The target is a DUF615 domain-containing protein from Betaproteobacteria: MESSRPSKTKQKKQMEELQNIGKALVELPKDVLKKLDLPDYLRDEVLEAKNIPQNGAKRRQLQFIGKIMRKIEVDPIREQLEQLKQPSAQEVKLLHATESWREKMIKNDESYKEFIDIYQTADSTKLKELISSCRGPATSSSKSSYRSLFRVISRYIEEKKD

The starting design is an 85-residue minibinder: GEESEEGRRRREEAEEALGPLMDMLDILLDRAAATGDGAEARELLARANRMVRSFLYGSPFYDMYMRDPDFQKVLEELERLRRAQ

Backbone model:
């Protein structure tokens, strides 16, 4: 059964992945790091690495952390890191709703009127100006308006929620 | 130029991926700036930073993204807010 021993190329890739996991752990805020499900000896070495300036000593500490991780199951650590970078379900809903309103309001005035009906505190003059700019020729000004329109819409949606 | 059809498609898709990333970052940064809860602000900013690093790490389009003026402004705001913590 040759599947139990990785090739030299796979070992090098595995080592690089472990070093990247170690770097990610070191860059986490201390309060987040303390809450992770990690072996205490790994957490201690990661905390120590955070105190070392960018130089050879830090590189050696990261290599040591990588060696520690070769001796444990790293999949749970990788999964925790992946969860930490996920936006919340609430944030994803806000993003999609905002993008949908932006697209619709640029395309037609009926959608704009519907938005103002729902979000009655909205500054209709500012919204009309941003929408008009987005409908114009593609320029740096219309790209700026496109981003501004997103931010304005998302803020109104967020305000009404709570 | 001499770019293949597949290569051109991938570059266009990479350019288009930046917009949605910046939209999500705008939500996180706006919330971090608005909250009165320091722990919440730190968590939001840490997550925004991780999203940026994940997006950029190993990307063949890193240089293209770093030249985008809007992305530069988002990164500057993220750094400013993180320093304020």
């Amino acid at each position: 059964m040759e599947s139990s021993r990785p090739s030299k190329t796979k070992q090098k890739k595995q080592m690089e992945e472990l070093q990247n996991i170690g770097k990610a752990l070191v860059e986490l805020p201390k309060d987040v790091l303390k809450k992770l499900d990690l072996p205490d000896y790994l957490r201690d070495e990661v905390l120590e690495a955070k105190n070392i300036p960018q130089n050879g000593a830090k590189r050696r500490q990261l290599q040591f952390i990588g060696k520690i991780m070769r001796k444990i199951e790293v999949d749970p650590i990788r999964e925790q890191l992946e969860q930490l970078k996920q936006p919340s379900a609430q944030e994803v809903k806000l993003l999609h709703a905002t993008e949908s309103w932006r697209e619709k309001m640029i395309k037609n005035d009926e959608s704009y009127k519907e938005f103002i009906d729902i979000y009655q505190t909205a500054d209709s003059t500012k919204l009309k100006e941003l929408i008009s700019s987005c409908r114009g020729p593609a320029t740096s000004s219309s790209k700026s308006s496109y981003r501004s329109l997103f931010r304005v819409i998302s803020r109104y949606i967020e305000e009404k929620k709570d | 130029g001499e770019e293949s059809e597949e290569g051109r498609r991938r570059r266009e898709e990479a350019e288009e991926a930046l917009g949605p990333l910046m939209d999500m970052l705008d939500i996180l940064l706006d919330r971090a700036a608005a909250t009165g809860d320091g722990a919440e602000a730190r968590e939001l900013l840490a997550r925004a930073n991780r999203m940026v690093r994940s997006f950029l790490y190993g990307s063949p389009f890193y240089d293209m993204y770093m030249r985008d003026p809007d992305f530069q402004k988002v990164l500057e705001e993220l750094e400013r807010l993180r320093r304020a913590q």

The site is mostly helical. Binder helix 1 lies across target L94, L95 and F150, beside the target's positively charged R102, R147, R151 and R155. Binder helix 2 meets the target around N20 to P29 and L84 to E91, while binder helix 4 reaches target R147. All structures and binding outcomes here are computed rather than measured. Each candidate is compared with the working design, the best one so far.

Is a colleague right to expect weaker binding from D to K at position 26?

Result: Yes, predicted binding is far weaker. In helix 1, binder D26 forms a salt bridge with target R147 and rests against F150 and R151. The lysine candidate cannot be placed reliably, perhaps because those arginines repel its positive charge.

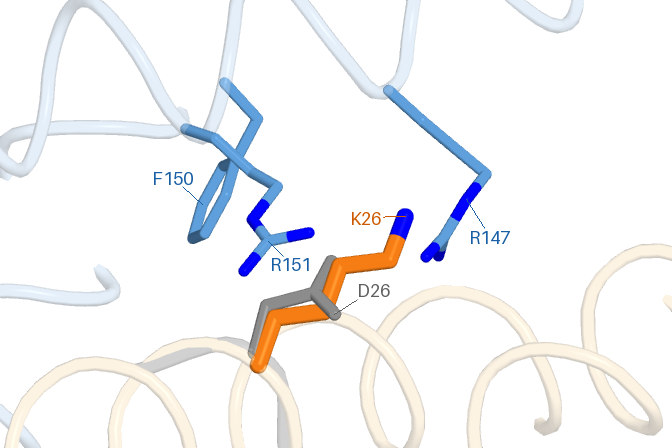
D to K at position 26, overlaid on the earlier pose, with the old side chain gray, the new one orange and target R147, F150 and R151 blue. Only one of the repeated predictions is pictured each time, with dashes for its possible hydrogen bonds; only those that persist from model to model count as bonds in the text.

Briefly, what does D to A at position 26 do to binding?

Result: It greatly improves predicted binding. Alanine gives up the salt bridge but still touches target F150 and R151, while binder D68 and E77 gain bridges to target K143 and R151, respectively. A small, neutral side chain may fit here without the cost of burying a charge. A26 joins the working design.

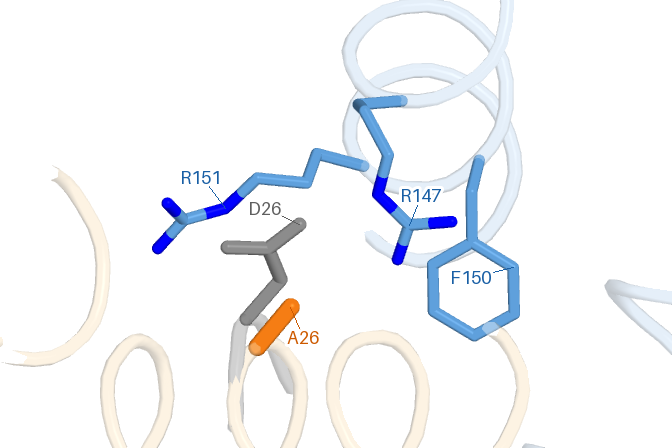
D to A at position 26, with target R147, F150 and R151.

Would you expect G to P at position 38, with Y to L at position 57, to destabilise the complex?

Result: Yes, the predicted complex is far less stable. Position 38, in helix 2, has no lasting target contact either way. The binder's loop residue Y57 touches target N20, whereas leucine does not, and links to target E27 and K143 also disappear. Proline may strain the backbone, or the lost ring may matter.

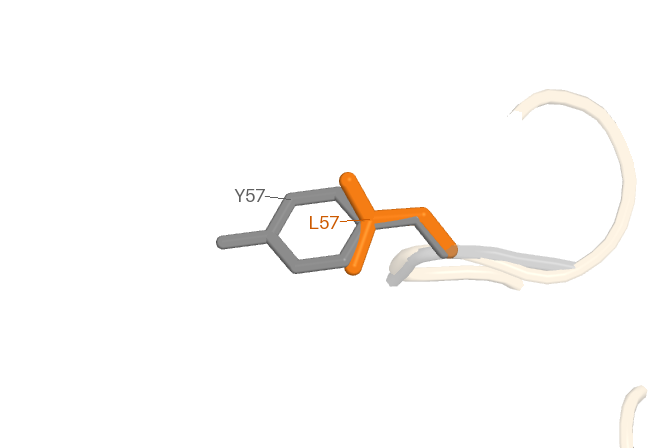
Y to L at position 57, with the old binder overlaid on the new pose and no target residue near enough to draw.

With D to A at position 30 and D to Q at position 70, would the binder lose grip?

Result: Yes, its modelled grip loosens greatly. In helix 1, D30 bridges to target R151 and R155, whereas alanine touches S154 and E158. In helix 4, Q70 keeps contact with target R147 and adds hydrogen bonds to S144 and R151. The pose shifts, and binder D23 loses its bridges too. Lost charge pairing is a plausible cause, though neither substitution is tested alone.

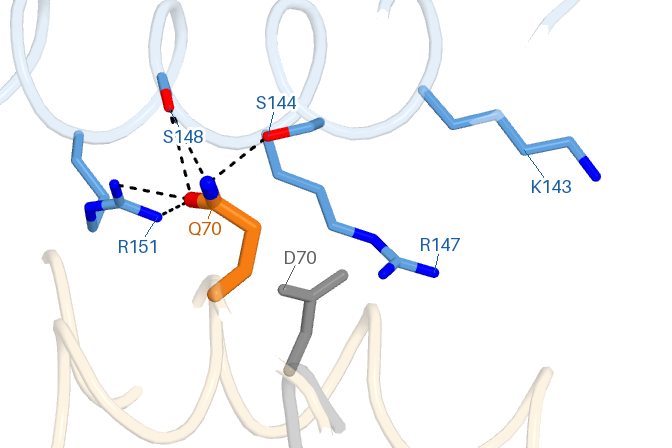
D to Q at position 70, with target S144, R147 and R151.

How does L to F at position 28, with E to L at position 77, stack up against the working design?

Result: Far behind on predicted binding. L28 in helix 1 touches target E91, and E77 in helix 4 pairs with target R151. The candidate has no dependable pose, so crowding by the ring and loss of the acid remain only possible explanations.

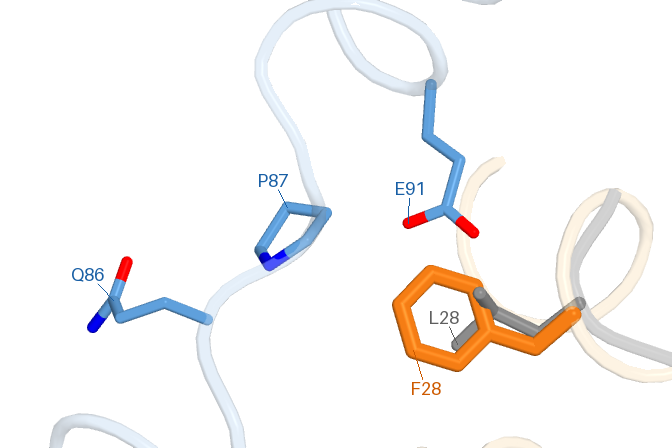
L to F at position 28, overlaid on the earlier pose, with target Q86, P87 and E91.

Is it true, as a colleague suspects, that R to K at position 53 weakens binding?

Result: No, predicted binding is comparable. Both side chains reach from helix 2 to form a salt bridge with target E27, so they appear interchangeable here. The working design keeps R53.

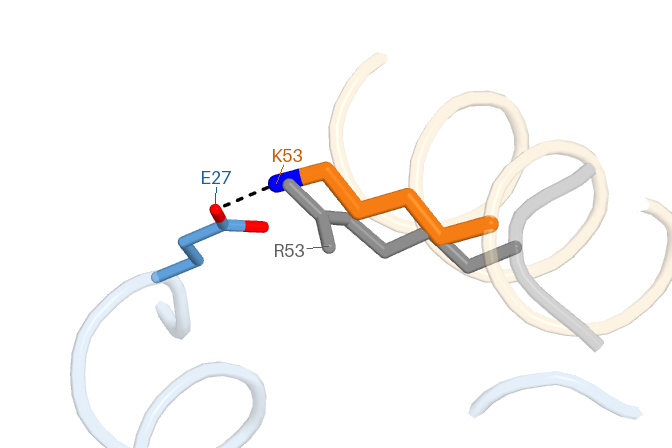
R to K at position 53, with target E27.

In short, how does D to F at position 23 affect binding?

Result: It severely impairs predicted binding. Despite lying near the target's acidic E99, D23 in helix 1 pairs with target R102 and R147 and touches F150. Phenylalanine yields no trustworthy pose, probably because it adds bulk and cannot make those bridges.

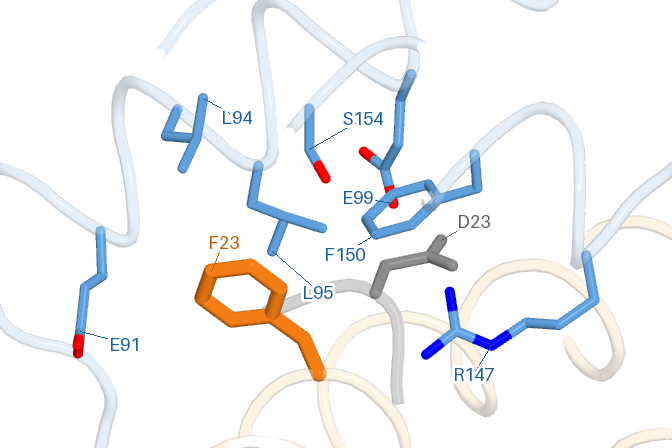
D to F at position 23, with target L95, E99, R147 and F150.

Would you expect P to R at position 20, with V to I at position 74, to destabilise the complex?

Result: No, it is predicted to be more stable. Position 20 in helix 1 trades a glancing contact with target E99 for one with R147. In helix 4, I74 grazes target R151, where valine has no lasting contact. Binder D70 gains a hydrogen bond to target S144, though some packing on E91 and F150 is lost. Removing proline may help the helix, but neither substitution can be credited alone. Both are carried forward.

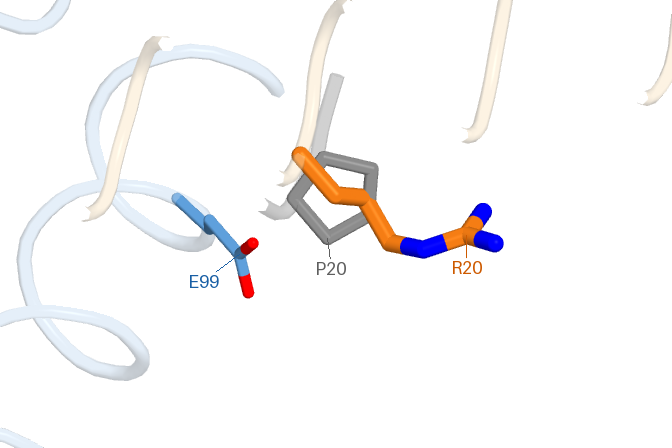
P to R at position 20, with target E99.

If R to E at position 42 were made, would the binder lose grip?

Result: No, its predicted grip stays about the same. Neither side chain at this helix 2 position holds a steady target contact, which may explain why reversing the charge matters little. R42 stays.

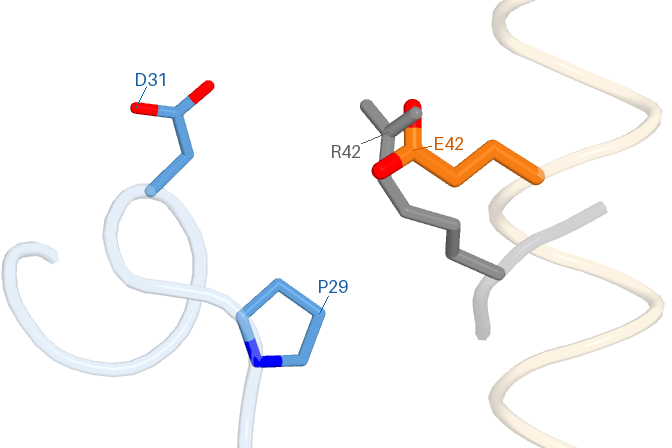
R to E at position 42, with target P29 and D31.

How does D to W at position 23 compare with the working design?

Result: It falls far behind in predicted binding. Tryptophan cannot replace the aspartate's bridges to target R102 and R147, and no reliable pose emerges. As with phenylalanine, a large neutral ring seems ill suited to this spot.

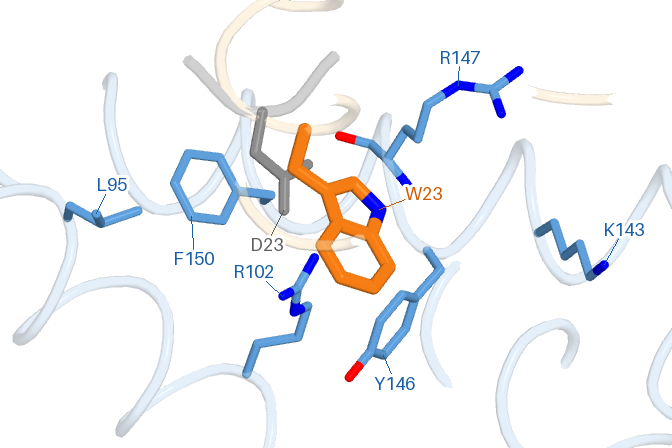
D to W at position 23, with target R102, Y146, R147 and F150.

A colleague thinks E to R at position 16 weakens binding; would you agree?

Result: No, computed binding is comparable. This helix 1 position makes no persistent target contact with either charge, and the working design retains E16.

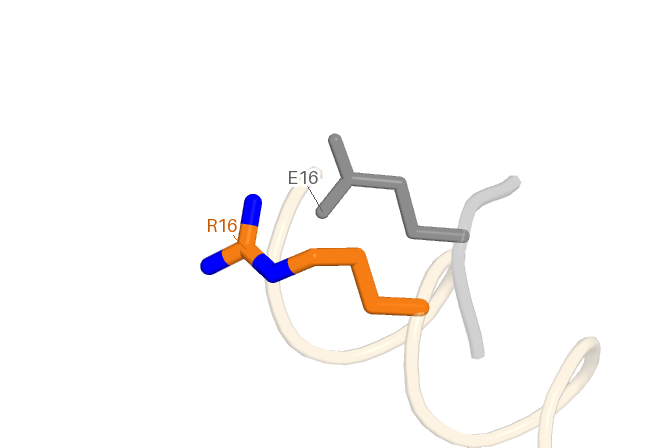
E to R at position 16, with no target residue near enough to draw.

Briefly, what does R to L at position 50 mean for binding?

Result: It improves predicted binding. In helix 2, arginine only brushes target L28, L84 and K85, whereas leucine settles against L84 and K85. A nonpolar side chain plausibly suits the target's leucine and the hydrocarbon stem of its lysine. Binder M24 and L28 also regain contact with target E91. L50 is carried forward.

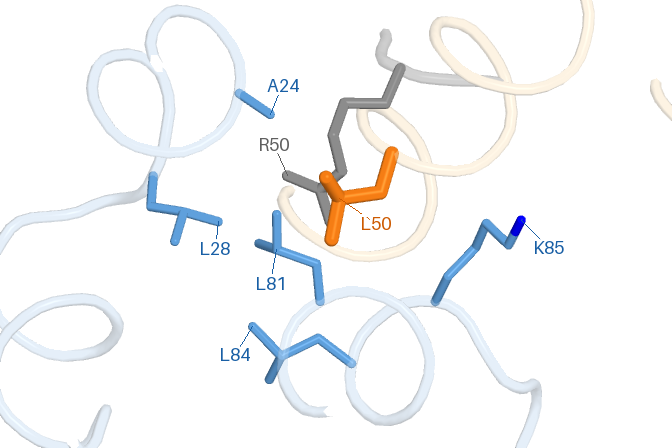
R to L at position 50, with target L28, L81, L84 and K85.

Should E to D at position 43 be expected to destabilise the complex?

Result: No, modelled stability is about the same. The shorter acid still reaches from helix 2 to pair with target K35. E43 stays.

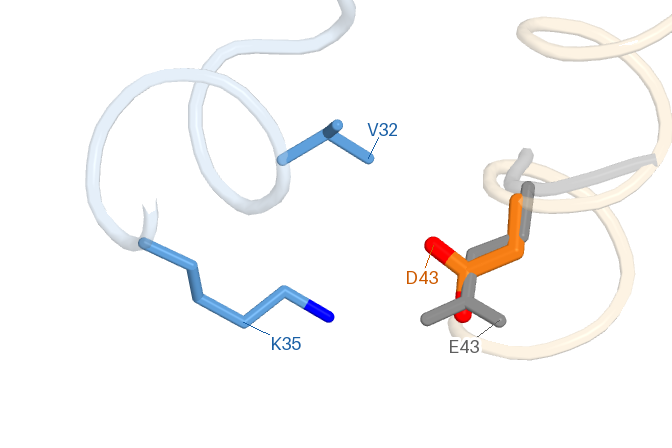
E to D at position 43, with target V32 and K35.

Would L to G at position 28, with R to A at position 47, loosen the binder's grip?

Result: Yes, the predicted grip is far looser. In helix 2, R47 bridges to target E91, lies against K85 and hydrogen-bonds to the backbone of L84 and Q86, whereas alanine merely grazes L84. Glycine keeps little of binder L28's contact with target E91 and may make helix 1 floppier. Either substitution, or both, could be responsible.

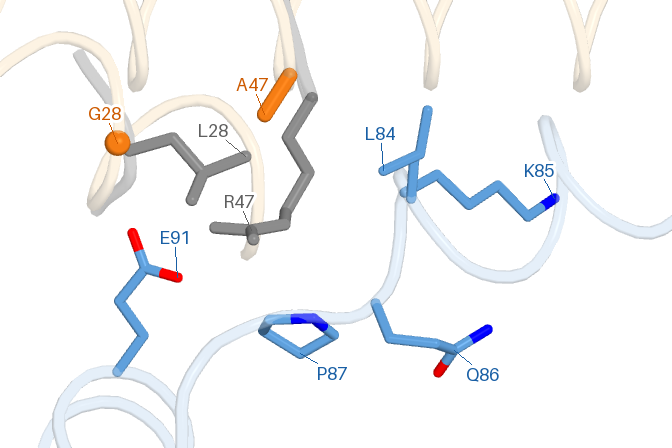
R to A at position 47 and L to G at position 28, with target L84, K85, Q86, P87 and E91.

How does Y to F at position 57, with D to N at position 70, stack up against the working design?

Result: Roughly level on predicted binding. F57 keeps the contact with target N20 and adds E16 and E17. N70 still touches target R147 but loses the hydrogen bond to S144. These conservative substitutions may each be neutral or may offset one another. Neither is kept.

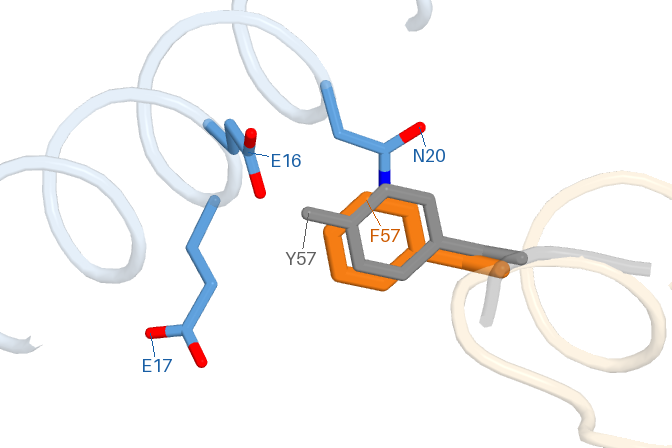
Y to F at position 57, with target E16, E17 and N20.

Is a colleague right that R to E at position 42, with R to Q at position 53, should weaken binding?

Result: No, predicted binding is comparable. Binder R42 now pairs with target D31, so E42 puts like charges together. Q53 loses the bridge to target E27 but keeps hydrogen bonds to N20. The contacts do not explain why losing these bridges costs so little. The working design is unchanged.

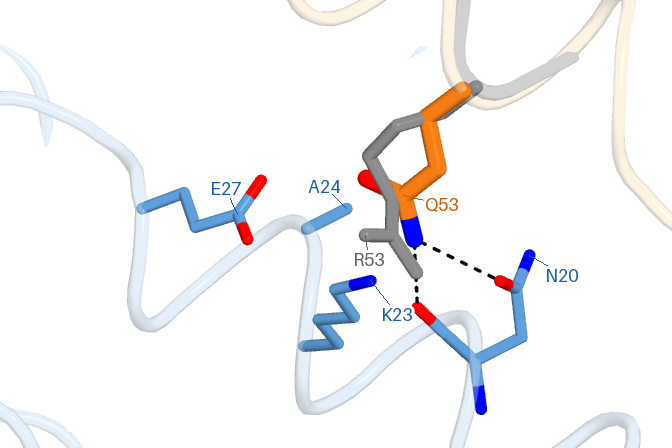
R to Q at position 53, with target N20, K23, A24 and E27.

The best design overall carries P to R at position 20, D to A at position 26, R to L at position 50 and V to I at position 74, and is predicted to bind far better than the start: GEESEEGRRRREEAEEALGRLMDMLAILLDRAAATGDGAEARELLARANLMVRSFLYGSPFYDMYMRDPDFQKILEELERLRRAQ

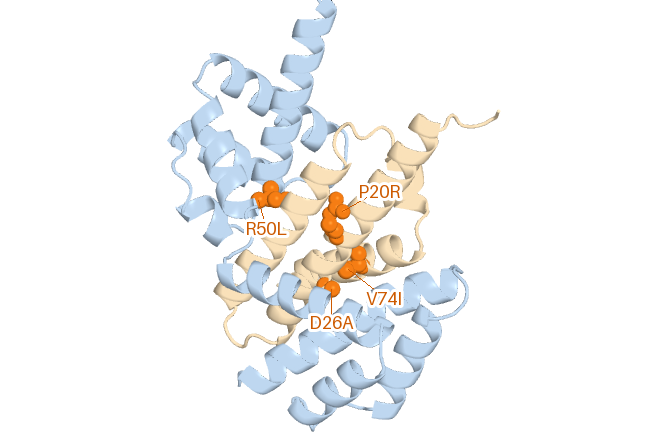
The whole final complex, with the target pale blue, the binder pale orange and the side chains that differ from the start as orange spheres.

Against this target, the predictions favor a helix 1 with a small neutral residue at position 26, flanked by acids at 23 and probably 30 that pair with the target's arginines. Binder M24 and I27 supply nonpolar packing around target L95. In helix 2, they favor leucine at 50 against target L84 and K85, and probably arginine at 47 to engage target E91 and the nearby backbone. Binder R20 and I74 are favored as a pair, while positions 16, 42, 43 and 53 tolerate the substitutions tried.

The predictions argue against lysine at binder position 26 and large aromatic rings at 23. With less certainty, because the evidence comes from paired substitutions, they also favor keeping leucine at 28, an aromatic ring at 57 and an acid at 77, and avoiding proline at 38.